# Variants of a minibinder against the PhoH2 PINc domain

The target is the PINc domain of protein PhoH2 from Mycolicibacterium smegmatis.

Target sequence: RTYVLDTSVLLSDPWACTRFAEHEVVVPLVVISELEAKRHHHELGWFARQALRMFDDMRLEHGRLDQPVPVGTQGGTLHVELNHSDPSVLPAGFRNDSNDARILTVAANLAAEGKHVTLVSKDIPLRV

Starting minibinder sequence: NLMRELWRIISRNASPRIEGMLLFDIESPKEIGLTINLEAEEEDIPEAERARRKIVRAFEKKLDEHGFDAVLSDVRVEGRVVIASFNLREAQ

The predicted pose of the binder on its target:
């Protein structure tokens, strides 16, 4: 399985990338940008900073995150996806200029490559 | 924005005691499964099921407005999670 995480998942659990057992975890680059935008948010800032710190620590340890690195204890991997932005793969009803559509577009492009993709989203009360 | 509208529907119909999650299972660029999970404490499951019915009806309407034929494919309760799943196809 390939799991694509949106920003809300990381804002609710900064270490979510380590919790998918042996599966592949993909974090679209736009999610990193959204976490940076929340770095000093009065409620969400702590969660954003912990997630960003986790990514910084992994980059320091492994050199780069645009290729899979090991996470967790069960053989899972993580990478930050810099590409897969072709919107034509996304049904028209979901296309727009929002970051949500960009995240779903990454998931759709990975599925077009033959991966079994699940996008996970949590729009919890912290979205203010 | 369809994604934001779907979350608004969940927020309007599920109390804060009910935790919502959306999963998009993408089999191909044109074939998407959409699952709503509503997790609650055991005593709140009946309220979650009532919320699920409202959410499903509103999702059907909203998805149709955005050009999808949304077919409800699964409704169940599994432990403390109320589950509803759609198969989405672009309308002809």
């Amino acid at each position: 399985r390939t799991y694509v995480l949106d920003t809300s998942v990381l804002l609710s659990d900064p270490w979510a990338c380590t919790r998918f057992a042996e599966h592949e975890v993909v974090v679209p680059l736009v999610v990193i940008s959204e976490l940076e935008a929340k770095r000093h948010h009065h409620e969400l800032g702590w969660f954003a900073r912990q997630a960003l710190r986790m990514f910084d620590d992994m980059r320091l340890e492994h050199g780069r995150l645009d290729q899979p690195v090991p996470v967790g204890t069960q053989g899972g991997t993580l990478h930050v996806e810099l590409n897969h932005s072709d919107p034509s793969v996304l049904p028209a009803g979901f296309r727009n200029d929002s970051n949500d559509a960009r995240i779903l577009t990454v998931a759709a492009n990975l599925a077009a490559e033959g991966k079994h993709v699940t996008l996970v989203s949590k729009d919890i009360p912290l979205r203010v | 924005n369809l994604m934001r509208e779907l979350w608004r529907i969940i927020s309007r119909n599920a109390s804060p005691r009910i935790e919502g999650m959306l999963l998009f299972d993408i089999e191909s660029p044109k074939e998407i499964g959409l699952t709503i999970n509503l997790e609650a404490e055991e005593e709140d499951i009946p309220e979650a099921e009532r919320a699920r019915r409202k959410i499903v009806r509103a999702f059907e309407k909203k998805l149709d407005e955005h050009g999808f034929d949304a077919v409800l494919s699964d409704v169940r309760v599994e432990g403390r999670v109320v589950i509803a799943s759609f198969n989405l196809r672009e309308a002809q």

All structures and outcomes described here are computed predictions, and none has been tested experimentally.

## 1. P29S

Versus the starting sequence, which is the initial working design, P29S is predicted to bind about equally well. In a binder loop, Pro29 rests against target Val89 and Ala112. Serine keeps the contact with Val89 and loses the one with Ala112, suggesting that the proline ring is not essential here. The change is not retained.

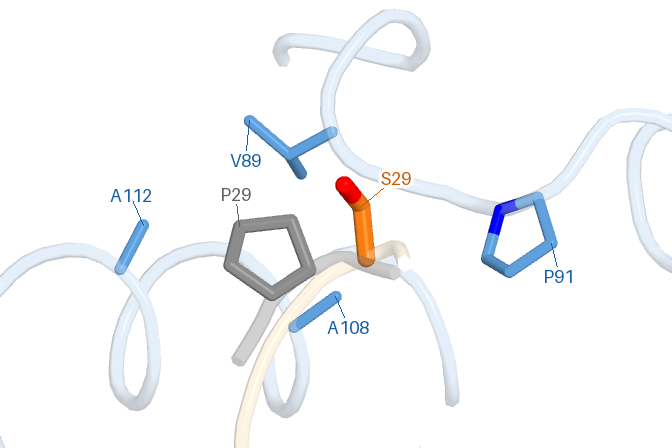
P29S is shown near target Val89, Pro91, Ala108 and Ala112, with the old side chain gray, the new one orange and target residues blue. Throughout, dashed lines are the polar contacts of just the one model drawn; only those that persist from model to model count as bonds in the text.

## 2. W7L

According to the prediction, W7L makes the binder worse at holding the target. Trp7, in the binder's first helix, lies against target Ser121, Lys122 and Asp123 and hydrogen bonds to Ser121. Leucine loses that bond and no longer reaches Asp123. Its smaller size and lack of a side-chain donor plausibly contribute to the decline, and Trp7 stays.

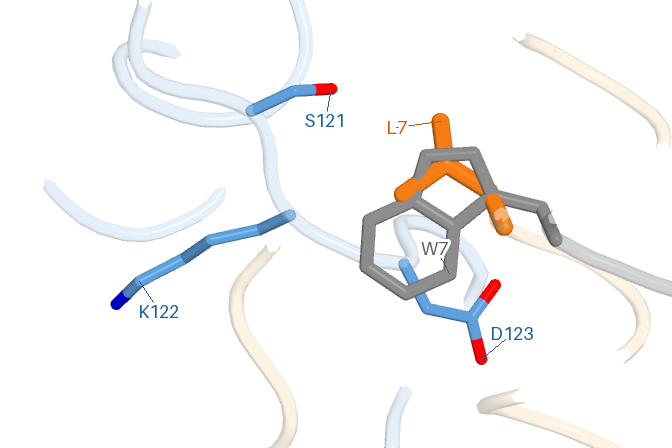
W7L is shown with target Ser121, Lys122 and Asp123.

## 3. W7K, F24H and E90L

Under W7K, F24H and E90L, predicted affinity falls sharply. The candidate cannot be placed reliably on the target, so only the original contacts are informative. Besides replacing binder Trp7, it puts a more polar ring at position 24 of the first strand, where phenylalanine meets the hydrophobic target residues Phe94, Leu104 and Leu119. It also removes Glu90 of the binder's fourth strand, which hydrogen bonds to the backbone of target Ala92. Any of these changes could be responsible, and none is kept.

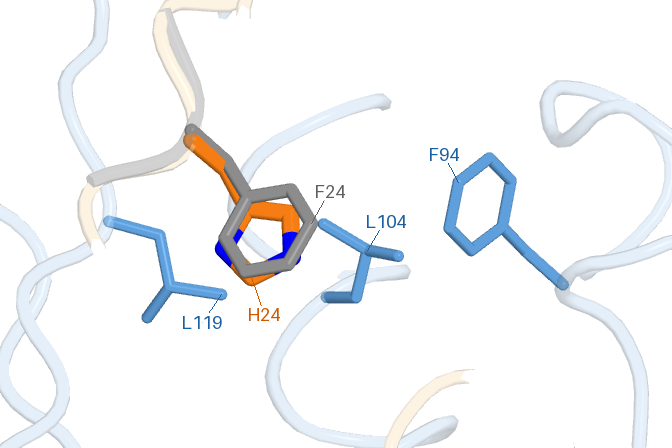
F24H is shown with target Phe94, Leu104 and Leu119.

## 4. N1S and W7L

The pairing of N1S and W7L is modelled as probably neutral. At the binder's N terminus, serine hydrogen bonds to target Asp100, whereas asparagine bonds to target Ser98. Binder Leu7 touches only target Ser121, and binder Arg4 gains a salt bridge to target Asp100. Because W7L alone is unfavorable, these new polar contacts may offset its cost. The working design is unchanged.

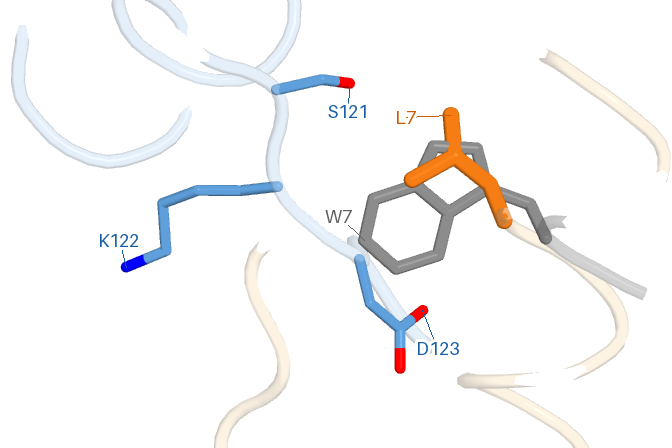
The W7L change in this candidate is shown beside target Ser121, Lys122 and Asp123.

## 5. M3Y

Put simply, M3Y is expected to leave the binder sticking to the target much as before. Met3, in the binder's first helix, contacts target Phe94 and Asp100. Tyrosine lies against target Asp100 and Leu104 and hydrogen bonds to target Asp6 and Ser121. The added bonds bring no clear benefit, perhaps because the polar groups must give up water to form them. Met3 is retained.

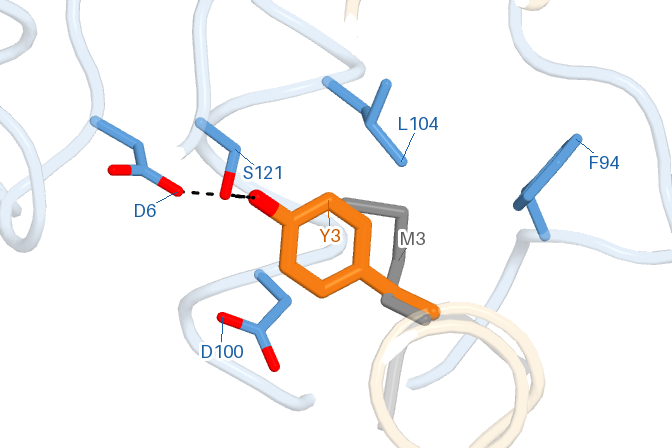
M3Y is shown among target Asp6, Phe94, Asp100, Leu104 and Ser121.

## 6. E27T

Compared with the working design, E27T binds about equally well in the model. Glu27, in the binder's first strand, only grazes target His116, and threonine makes similarly faint contact with target Ala111. The result fits a position at the margin of the interface, and the change is not carried forward.

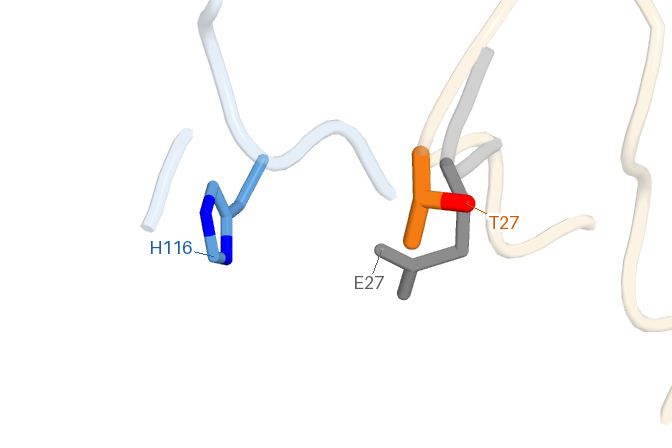
E27T is shown with target His116.

## 7. P29F and H66E

The prediction is that P29F and H66E together make the binder far worse at holding the target. No dependable model of the complex emerges. A bulky phenylalanine may not fit where binder Pro29 meets target Val89 and Ala112. Alternatively, a negative charge may be poorly tolerated in the binder's second helix, where His66 brushes target Gly93. The two effects cannot be separated, and both changes are dropped.

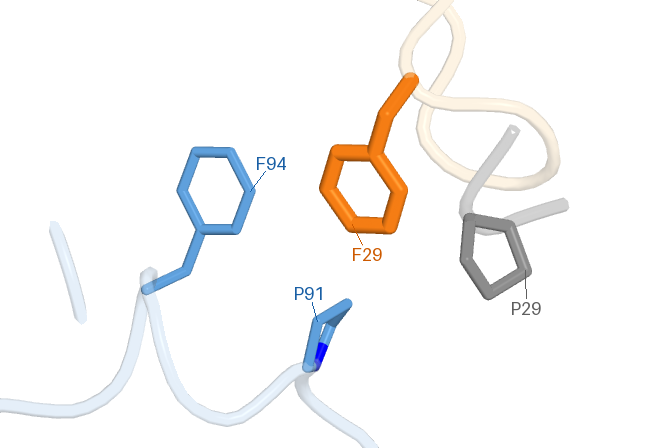
P29F is shown near target Pro91 and Phe94, with the old binder laid onto the new pose.

## 8. M21E, S28T and H66Y

With M21E, S28T and H66Y, computed affinity goes up slightly. In the binder's first strand, Glu21 preserves methionine's contacts with target Val120 and Lys122 and adds a salt bridge to that lysine, while binder Glu19 loses its own bridge to it. Binder Tyr66 settles against target Gly93, which histidine scarcely reaches. Neither serine nor threonine at binder position 28 makes a steady target contact.

The charge pair and the larger ring are both plausible contributors, but neither is isolated. This candidate becomes the working design, with all three changes.

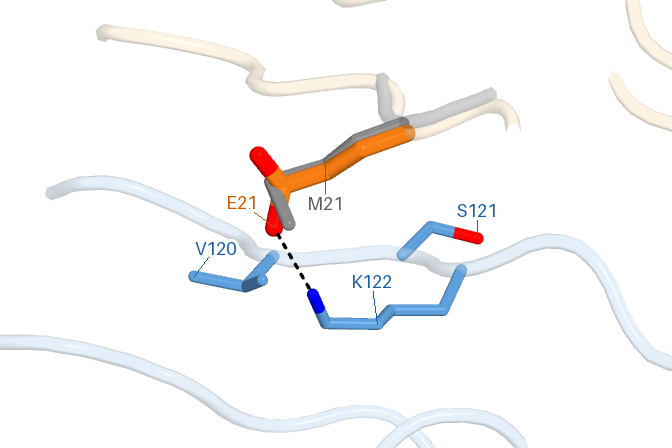
M21E is shown with target Val120, Ser121 and Lys122.

## 9. N1S

The model marks N1S as probably a slightly better binder. Binder Asn1 hydrogen bonds to target Ser98, whereas serine only skims target Asn96, Ser98 and Asp100. Elsewhere, binder Asp25 gains a salt bridge to target Arg1, and binder Trp7 loses contact with target Arg127. The local contacts do not explain the gain, although its direction agrees with the compensation inferred for candidate 4. N1S joins the working design.

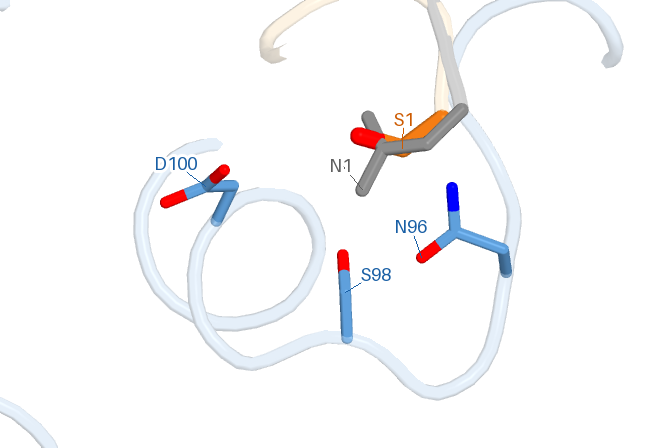
N1S is shown with target Asn96, Ser98 and Asp100.

## 10. D25E and I26F

In short, D25E and I26F are predicted to make the binder stick to the target more tightly. Both lie in the binder's first strand, which pairs with a target strand. Phe26 keeps isoleucine's contacts with target Ala107, Ala108 and Ala111 and its backbone hydrogen bond to target Val117, and now also packs against that valine. Binder Glu25 maintains the salt bridge to target Arg1 but loses aspartate's hydrogen bond to target Thr118.

The small alanines of the target helix plausibly leave room for an aromatic ring to cover more nonpolar surface, though the gain can be assigned only to the pair. Both changes enter the working design.

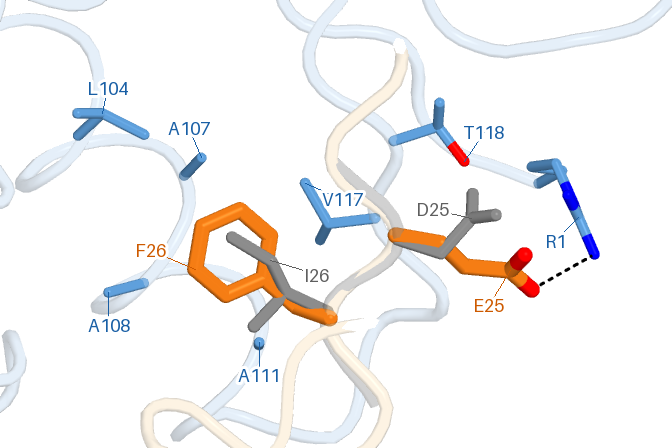
I26F and D25E are shown with target Arg1, Leu104, Ala107, Ala108, Ala111, Val117 and Thr118.

## 11. L22N

Versus the working design, L22N is predicted to bind far worse. This position in the binder's first strand makes a backbone hydrogen bond to target Ser121 with either side chain, so its own contacts do not explain the drop. Farther along the strand, binder Phe24 loses its packing against target Leu104, as does binder Phe26 against target Val117. Leucine may support the binder's fold and position this strand in a way that polar asparagine, a poorer strand former, cannot. Leu22 stays.

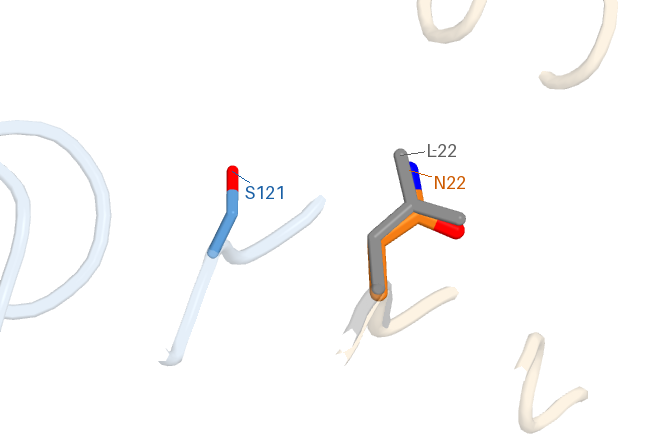
L22N is shown with target Ser121.

## 12. W7L, G20A and T35I

According to the model, W7L, G20A and T35I leave the binder worse at holding the target. In the working design, binder Trp7 spans target Ser121, Lys122, Asp123 and Arg127, while leucine makes only glancing contact with Ser121 and loses the hydrogen bond to it. Ala20, in the binder's first strand, keeps glycine's backbone bond to target Asp123. Position 35, in its second strand, has no steady target contact before or after.

Loss of tryptophan is a likely cause given candidate 2, although the other changes may contribute. None is adopted.

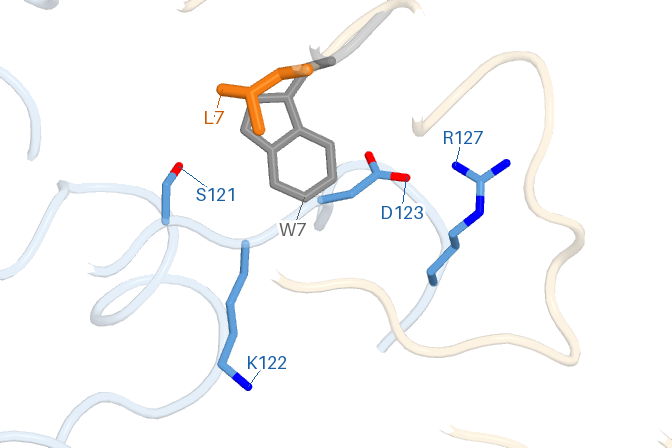
W7L is shown with target Ser121, Lys122, Asp123 and Arg127.

## 13. E21Q

Under E21Q, predicted affinity holds roughly steady. Binder Gln21 still lies against target Lys122 but, being uncharged, cannot form glutamate's salt bridge. The bridge therefore appears to add little, which cautions against crediting it for the gain in candidate 8. The working design keeps Glu21.

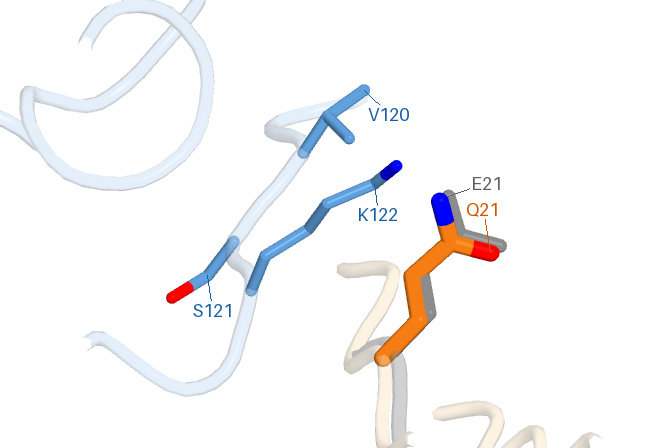
E21Q is shown with target Val120, Ser121 and Lys122.

## 14. F68Y and L88F

F68Y with L88F probably gives a far worse binder, according to the computation. In the binder's third strand, Tyr68 keeps phenylalanine's contacts with target Pro91, Gly93 and Phe94 and adds hydrogen bonds to the backbone of Gly93 and Phe94. In its fourth strand, Phe88 touches target Phe94, as leucine does.

However, binder Phe24 loses contact with target Phe94, binder Phe26 parts from target Ala111, and binder Lys30 loses its hydrogen bond to the backbone of target Ser88. The larger side chains may crowd this region and displace their neighbors, but neither change is tested alone. Both are rejected.

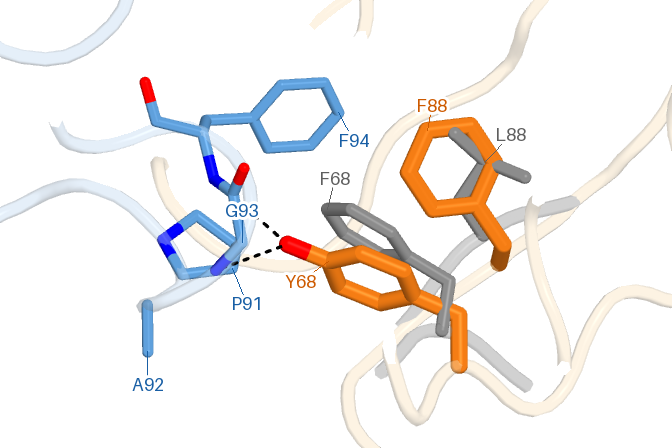
F68Y and L88F are shown with target Pro91, Ala92, Gly93 and Phe94.

## Final design and target preferences

Candidate 10 is the best design overall and is predicted to bind far better than the start. It carries N1S, M21E, D25E, I26F, S28T and H66Y.

Final sequence: SLMRELWRIISRNASPRIEGELLFEFETPKEIGLTINLEAEEEDIPEAERARRKIVRAFEKKLDEYGFDAVLSDVRVEGRVVIASFNLREAQ

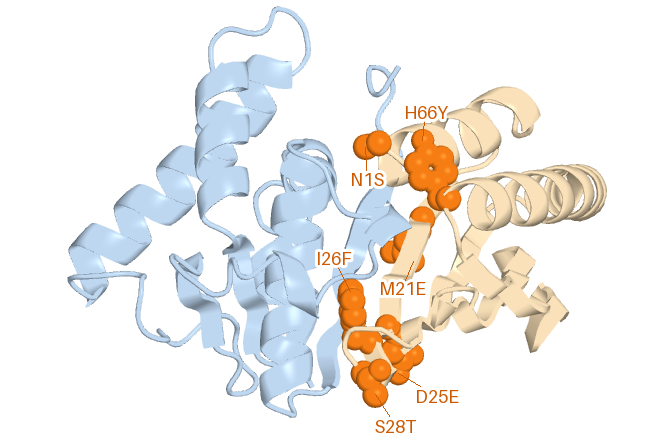
The final complex is shown with the target pale blue, the binder pale orange and the side chains that differ from the start as orange spheres.

The predictions favor a binder strand whose backbone, at positions 20, 22, 24 and 26, pairs with target Asp123, Ser121, Leu119 and Val117. Hydrophobic side chains accompany this pairing. Binder Phe24 meets target Phe94, Leu104 and Leu119, while binder Phe26, favored together with Glu25, covers the target's alanine-rich helix. Binder Leu2, Ile32, Phe68 and Leu88 complete a nonpolar enclosure around target Phe94.

At binder position 7, the models prefer tryptophan, with its broad ring and hydrogen bond donor, and at position 22 they strongly prefer leucine to asparagine. Serine is slightly favored at position 1. Other binder positions are more tolerant, accepting tyrosine at 3, glutamine at 21, threonine at 27 and serine at 29.

The predictions argue against enlarging binder positions 68 and 88 together, combining a bulky residue at 29 with an acid at 66, or making positions 7 and 24 polar while removing Glu90. Overall, they favor preserving the strand pairing and the nonpolar fit around it, since additional hydrogen bonds and salt bridges do not reliably raise predicted affinity.